Student: The target is a bacterial addiction module toxin of the HicA family: MKLPRDVSGRDLVKALCRDWGYRQVHQVGSHIILQTDTPQSHRISIPDHSRLRLGTFSAILRAVAQAKRVSKDDLLRSL

The starting binder is a nanobody, with both chains numbered sequentially: EVQLVESGGGVVQPGGSLRLSCAASGFTLDQGMSYWYRQAAGIERELIASIMHTGTTRYADSVKGRFTISRDNSENTMYLQMNSLRAEDTGLYYCVKERPEYGDISESTAVWGQGTLVTVSS

In silico complex, binder last:
Amino acid sequence: MKLPRDVSGRDLVKALCRDWGYRQVHQVGSHIILQTDTPQSHRISIPDHSRLRLGTFSAILRAVAQAKRVSKDDLLRSL
Amino acid sequence: EVQLVESGGGVVQPGGSLRLSCAASGFTLDQGMSYWYRQAAGIERELIASIMHTGTTRYADSVKGRFTISRDNSENTMYLQMNSLRAEDTGLYYCVKERPEYGDISESTAVWGQGTLVTVSS
């Protein structure tokens, strides 16, 4: 399993909103707050950094995969 | 107008099959997530199948191997093929579509159908 090391926060936000049913509901400083209502309500904060730290990126993928009931690999294929 | 319309529900004996349809209008099914849920009386809605924009499918353990979700983008319709039906499959079946962000707006909302009733009884 390989995580890309150069994903920006904005690229991740774009993919989550376009492909995975999130919408931006706030921005607090450098953090973009996304919300989804399906399959259940979930809110997540994405740092607007040019390169996400790998631990942060992995944690975001895990949270989204759980909320959407998909795998991390499913998410990675859309990036 | 943005709408999902389910059809194909009915009464069927245990072991039988039904094919549900979900026709979309006002938007297309080729982006975002699409789902089938079901709800039995007195129970919370259960997510039973999903199909991703890539065509990849996922199923709840309760229906895996018996139900198949599919999508026909040219007909703007998604389907649920239900085989080997059991009494516990009885319920109201809903299709749901995450409407992806369009244009420059940063918003995605789910569209729900009104449901089609499936009754499995002898």
């Amino acid at each position: 399993m390989k995580l890309p090391r150069d994903v920006s926060g904005r690229d991740l936000v774009k993919a989550l909103c376009r492909d995975w049913g999130y919408r931006q509901v706030h921005q607090v400083g450098s953090h973009i707050i996304l919300q989804t209502d399906t399959p259940q309500s979930h809110r997540i904060s994405i740092p607007d950094h040019s390169r996400l730290r790998l631990g942060t990126f992995s944690a975001i993928l895990r949270a989204v995969a759980q909320a959407k009931r998909v795998s991390k690999d499913d998410l990675l294929r859309s990036l | 107008e943005v709408q999902l319309v389910e059809s194909g529900g009915g009464v069927v004996q245990p072991g039988g099959s039904l094919r549900l349809s979900c026709a979309a209008s006002g938007f297309t099914l080729d982006q975002g997530m699409s789902y089938w849920y079901r709800q039995a009386a007195g129970i919370e809605r259960e997510l039973i199948a999903s199909i991703m924009h890539t065509g990849t499918t996922r199923y709840a353990d309760s229906v895996k191997g018996r139900f198949t979700i599919s999508r026909d983008n040219s007909e703007n319709t998604m389907y649920l093929q239900m085989n080997s039906l059991r009494a516990e499959d009885t319920g109201l079946y809903y299709c749901v579509k995450e409407r992806p962000e369009y244009g420059d707006i940063s918003e995605s909302t789910a569209v729900w159908g009104q449901g089609t009733l499936v009754t499995v009884s002898s």

All structures and outcomes here are computed predictions, untested by experiment.

Taking this nanobody as the baseline, is the prediction a gain, a loss or no change from G32Y?

Tutor: A predicted loss. G32, in the binder's CDR1, only grazes target R18 and D19, and with tyrosine there the binder cannot be placed reliably. There may be no room for a ring where glycine sits.

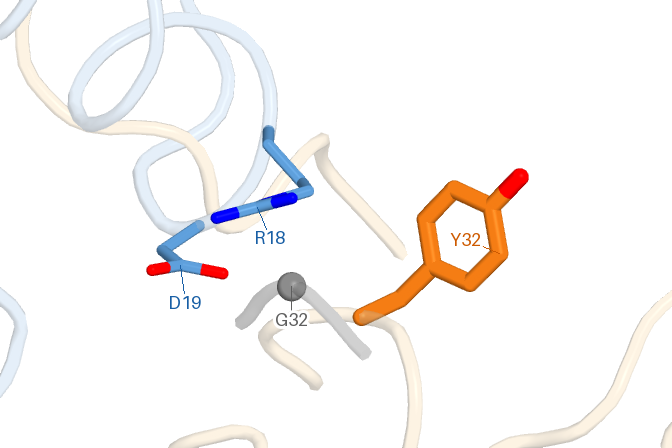
G32Y overlaid on the baseline's pose, with the old residue gray, the new one orange, and target R18 and D19 blue. In every panel, a dashed line is a polar contact in that particular model; some don't hold up in repeat predictions, and the text doesn't count them.

Student: Suppose I claim that Y35T+M52P+E101D is predicted to bind better than the baseline. Do you agree?

Tutor: I disagree; it is predicted to bind worse, with no dependable binding mode. In the baseline, binder Y35 rests against target T38 and P39, and binder M52 against target W20, V70 and D74, while binder E101 has no steady partner. Losing the ring or constraining CDR2 with proline could each hurt, but their effects aren't separated.

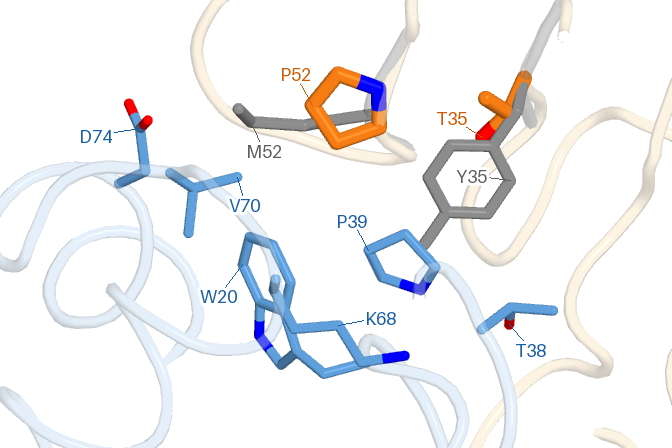
Y35T and M52P overlaid on the baseline's pose, near target W20, T38, P39 and V70.

Student: Is modelled binding worse or better with E98L?

Tutor: Worse. E98, in the binder's CDR3, lies against target G21 and T38, hydrogen-bonds to T38 and forms a salt bridge with target K68. Leucine's side chain can make neither polar interaction, which may be why the complex becomes uncertain.

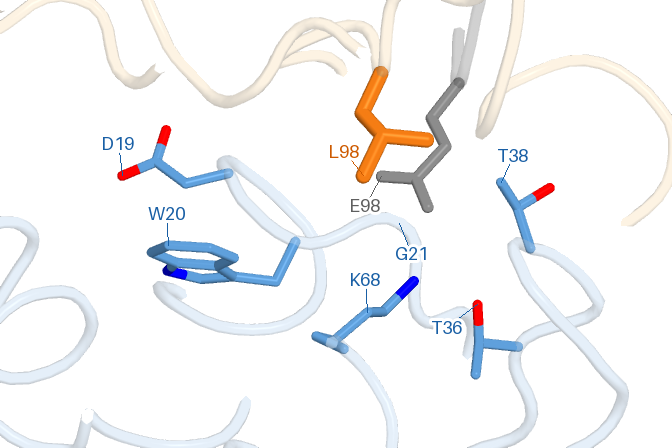
E98L beside target G21, T38 and K68.

Student: Is the E98Q candidate a poorer predicted binder than the baseline?

Tutor: Yes, poorer, and again without a trustworthy pose. Glutamine keeps glutamate's size and can hydrogen-bond, so the negative charge facing target K68 seems to matter.

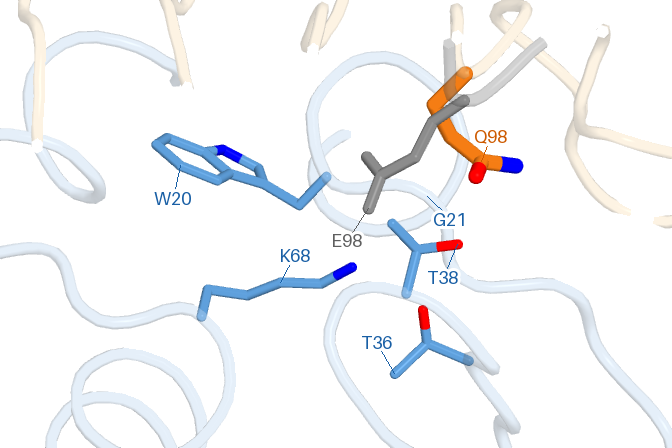
E98Q with target G21, T38 and K68 nearby.

Student: Were the binder to carry E98Y, how would it fare?

Tutor: Likely worse than the baseline, and no convincing complex is predicted. Tyrosine offers a hydroxyl, but it is bulky and neutral, so it cannot replace the salt bridge to target K68.

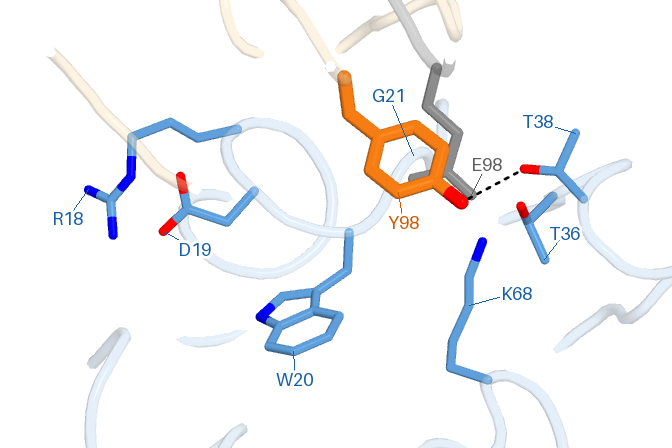
E98Y among target W20, G21, T38 and K68.

Student: Gain, loss or no change from T56A?

Tutor: No real predicted change, so the baseline stays. T56, in the binder's CDR2, only brushes target D74, and alanine makes no lasting contact. Apparently there is little to lose in this pose.

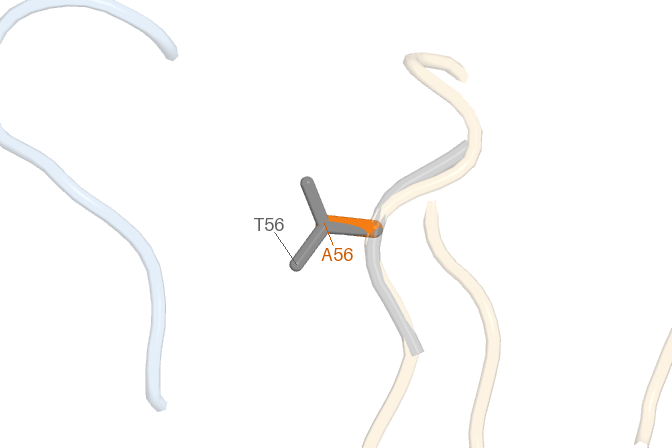
T56A, with the baseline binder overlaid on the candidate's pose.

Student: Say I claim G32V improves predicted binding. Agree or disagree?

Tutor: Disagree; the prediction is worse. Glycine's light contact with target R18 and D19 gives way to an unreliable pose. Since valine and tyrosine both lose, the binder's loop may need glycine's small size or its backbone freedom.

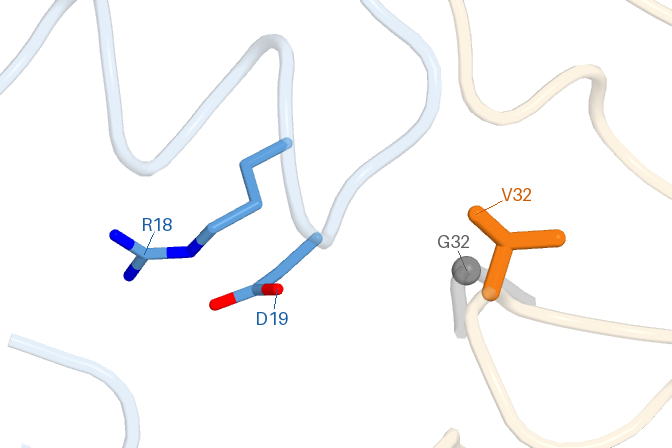
G32V next to target R18 and D19.

Student: Is computed binding worse or better with M52I+H53R+S106T?

Tutor: Worse, with no clear placement. Besides altering binder M52 next to target W20, this replaces binder H53, which nestles against target D19, W20 and S78. Binder S106 bonds to target Q24 backbone to backbone, which threonine could in principle also do. This candidate alone cannot assign the blame.

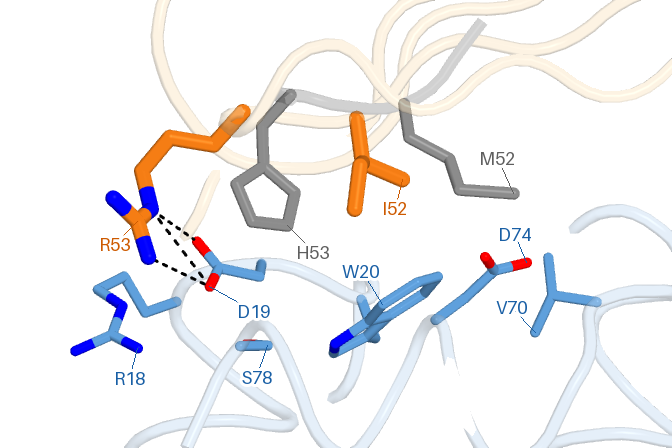
M52I and H53R near target D19, W20, V70 and S78.

Student: Is H53R+V96L+E98H expected to be a poorer binder than the baseline?

Tutor: Yes, poorer, and its pose is uncertain. In the baseline, binder V96 merely skims target T38, whereas binder H53 and E98 are well engaged. Losing the charge opposite target K68 is a plausible cause, though any of the edits could contribute.

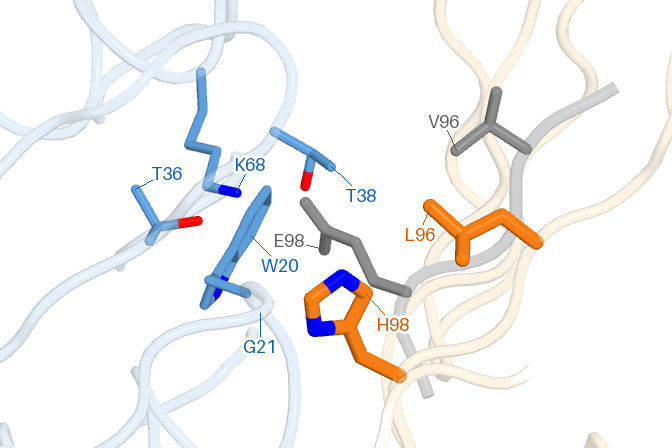
V96L and E98H near target G21, T38 and K68.

Student: How would the binder fare with H53R alone?

Tutor: Likely worse than the baseline, with no reliable complex predicted. Arginine might seem a good partner for target D19, but histidine's compact ring probably fits against target D19 and W20 better than a long, charged chain.

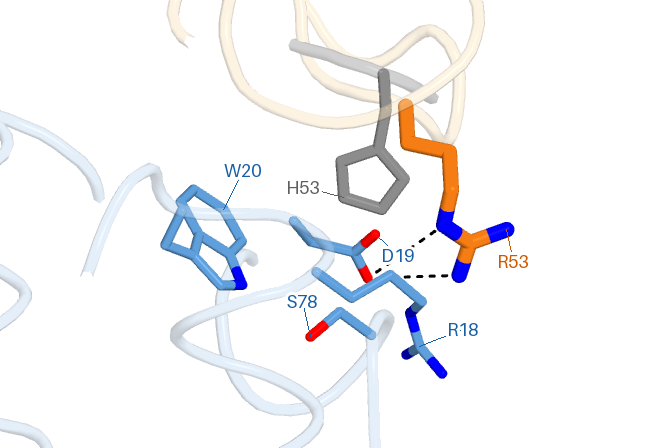
H53R beside target R18, D19, W20 and S78.

Student: Does M52T bring a gain, a loss or no change?

Tutor: A predicted gain, and it becomes the baseline. Threonine keeps methionine's contact with target W20 but gives up target V70 and D74. Binder M33 now reaches V70, and binder P100 meets target R18, while binder R58 loses its hydrogen bond to target S71. Perhaps the shorter side chain lets neighbouring loops settle more comfortably.

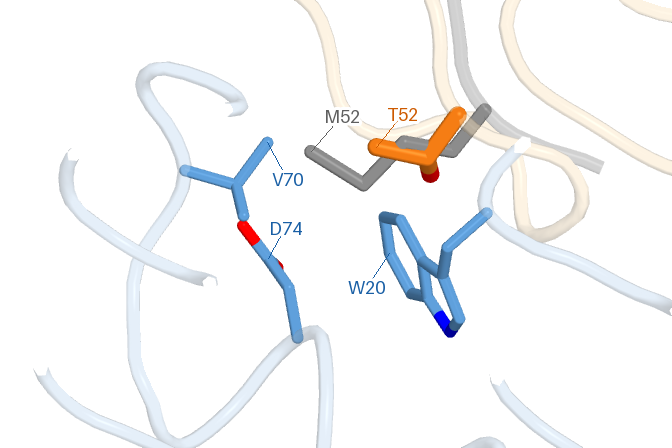
M52T with target W20, V70 and D74.

Student: My claim is that adding Y35F+T52S+Y102E beats this baseline. Do you agree?

Tutor: No, it is predicted to bind worse. Binder F35 still lies against target T38 and P39, and binder S52 against target W20. Binder position 102 loses its faint contact with target R18, and binder P100 also leaves R18, although binder Y37 gains contact with P39. The missing hydroxyls or the changes around R18 could be responsible, but neither is isolated.

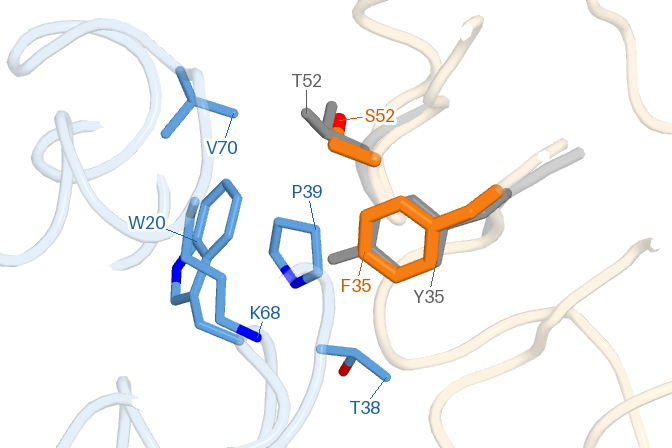
Y35F and T52S near target W20, T38, P39 and K68.

Student: With M52T in place, is predicted binding worse or better with H53R?

Tutor: Far worse. In this baseline, binder H53 hydrogen-bonds to target D19 as well as resting against D19 and W20. With arginine no credible pose remains, which again suggests a site suited to histidine's shape and bonding geometry.

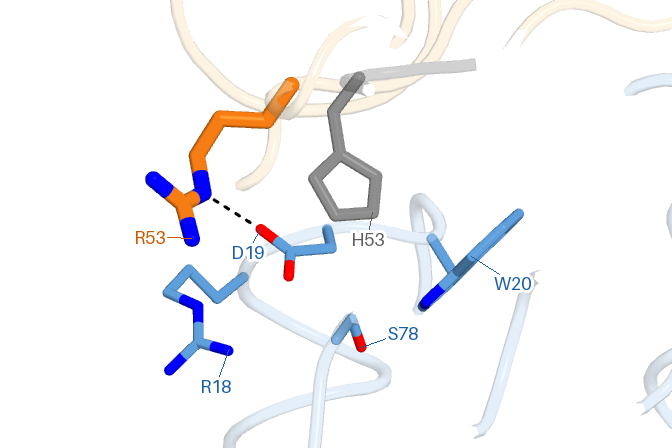
H53R in the M52T background, near target R18, D19, W20 and S78.

Student: Is the Q31R candidate a poorer binder than the baseline in the predictions?

Tutor: No, it is predicted to be better, and the edit is kept. Binder Q31, in CDR1, scarcely reaches target R18 and D19, whereas arginine lies along R18 and forms a salt bridge with D19. That seems to outweigh both the nearby like charge and the loss of binder P100's contact with R18.

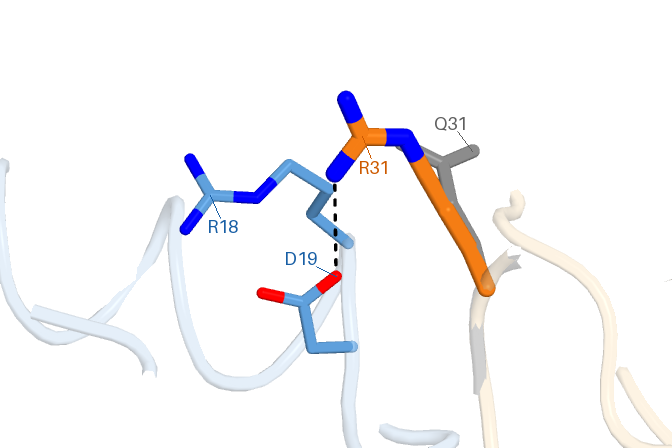
Q31R alongside target R18 and D19.

Student: Were the binder to carry M33L too, how would it compare?

Tutor: It is expected to fare worse than the baseline. M33, in the binder's CDR1, spans target W20 and V70, while leucine touches only W20. Both are hydrophobic, so methionine's longer, flexible chain probably makes the difference.

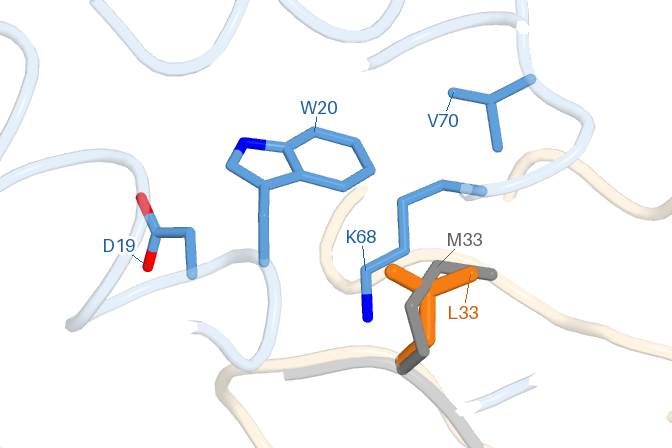
M33L near target W20 and V70.

Student: Gain, loss or no change from D104I+I105S+E107K?

Tutor: A predicted gain, so these CDR3 edits join the baseline. Binder D104 has no steady partner, but isoleucine lies against target Q24 and V25. Binder positions 105 and 107 keep their backbone hydrogen bonds to target R23, and S105 adds a backbone pairing with Q24. Elsewhere, binder Y35 gains a hydrogen bond to target K68, and binder P100 returns to target R18. A closer fit along the target's strand may explain it, though no single edit can take the credit.

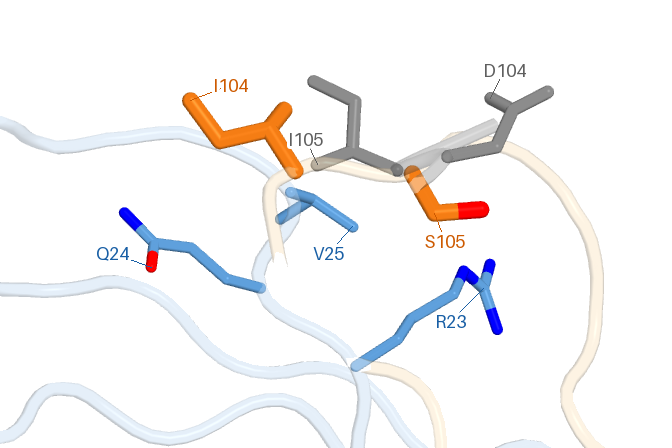
D104I and I105S along target R23, Q24 and V25.

Student: Suppose I claim E98D gives better predicted binding than that baseline. Agree or disagree?

Tutor: Disagree; it is predicted to bind worse. Aspartate keeps the salt bridge to target K68 and the hydrogen bond to target T38, but loses the close fit against T38 and the hydrogen bond to target G21's backbone. Other contacts shift: binder Y35 leaves target P39 and binder R58 releases target R69, while binder E101 gains a backbone bond to target C17. The charge seems enough to hold a pose, but glutamate's extra reach appears to fit better.

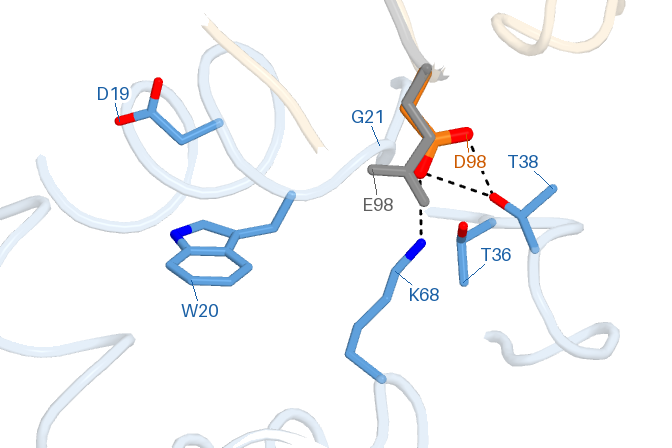
E98D beside target G21, T38 and K68.

Student: Which candidate is best overall?

Tutor: The one carrying Q31R+M52T+D104I+I105S+E107K. It has a confidently modelled interface and is predicted to bind far better than the start. Its sequence is: EVQLVESGGGVVQPGGSLRLSCAASGFTLDRGMSYWYRQAAGIERELIASITHTGTTRYADSVKGRFTISRDNSENTMYLQMNSLRAEDTGLYYCVKERPEYGISSKSTAVWGQGTLVTVSS

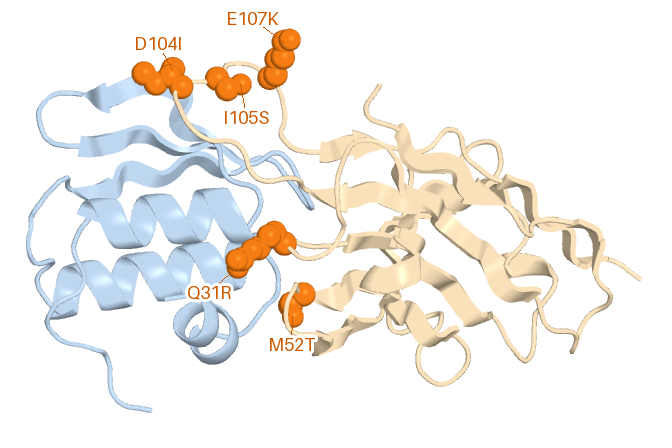
The whole final complex, with the target pale blue, the binder pale orange and side chains that differ from the start as orange spheres.

Student: So what does this target want from a binder?

Tutor: The predictions favor glutamate at binder position 98, with the charge for target K68 and the length for target G21 and T38. Around target R18, D19 and W20, they favor arginine at binder position 31, glycine at 32, methionine at 33, threonine at 52 and histidine at 53. Binder Y35 offers a ring to target T38 and P39 and a hydrogen bond to K68. Along the target strand from R23 to V25, they favor a CDR3 that combines backbone hydrogen bonds with a hydrophobic side chain, though binder I104, S105 and K107 are supported only as a group.

On the binder, the predictions argue against a neutral or shorter residue at 98, bulk at 32, leucine at 33 and arginine at 53. Even a conservative edit can cost predicted binding when the side chain no longer reaches its partners.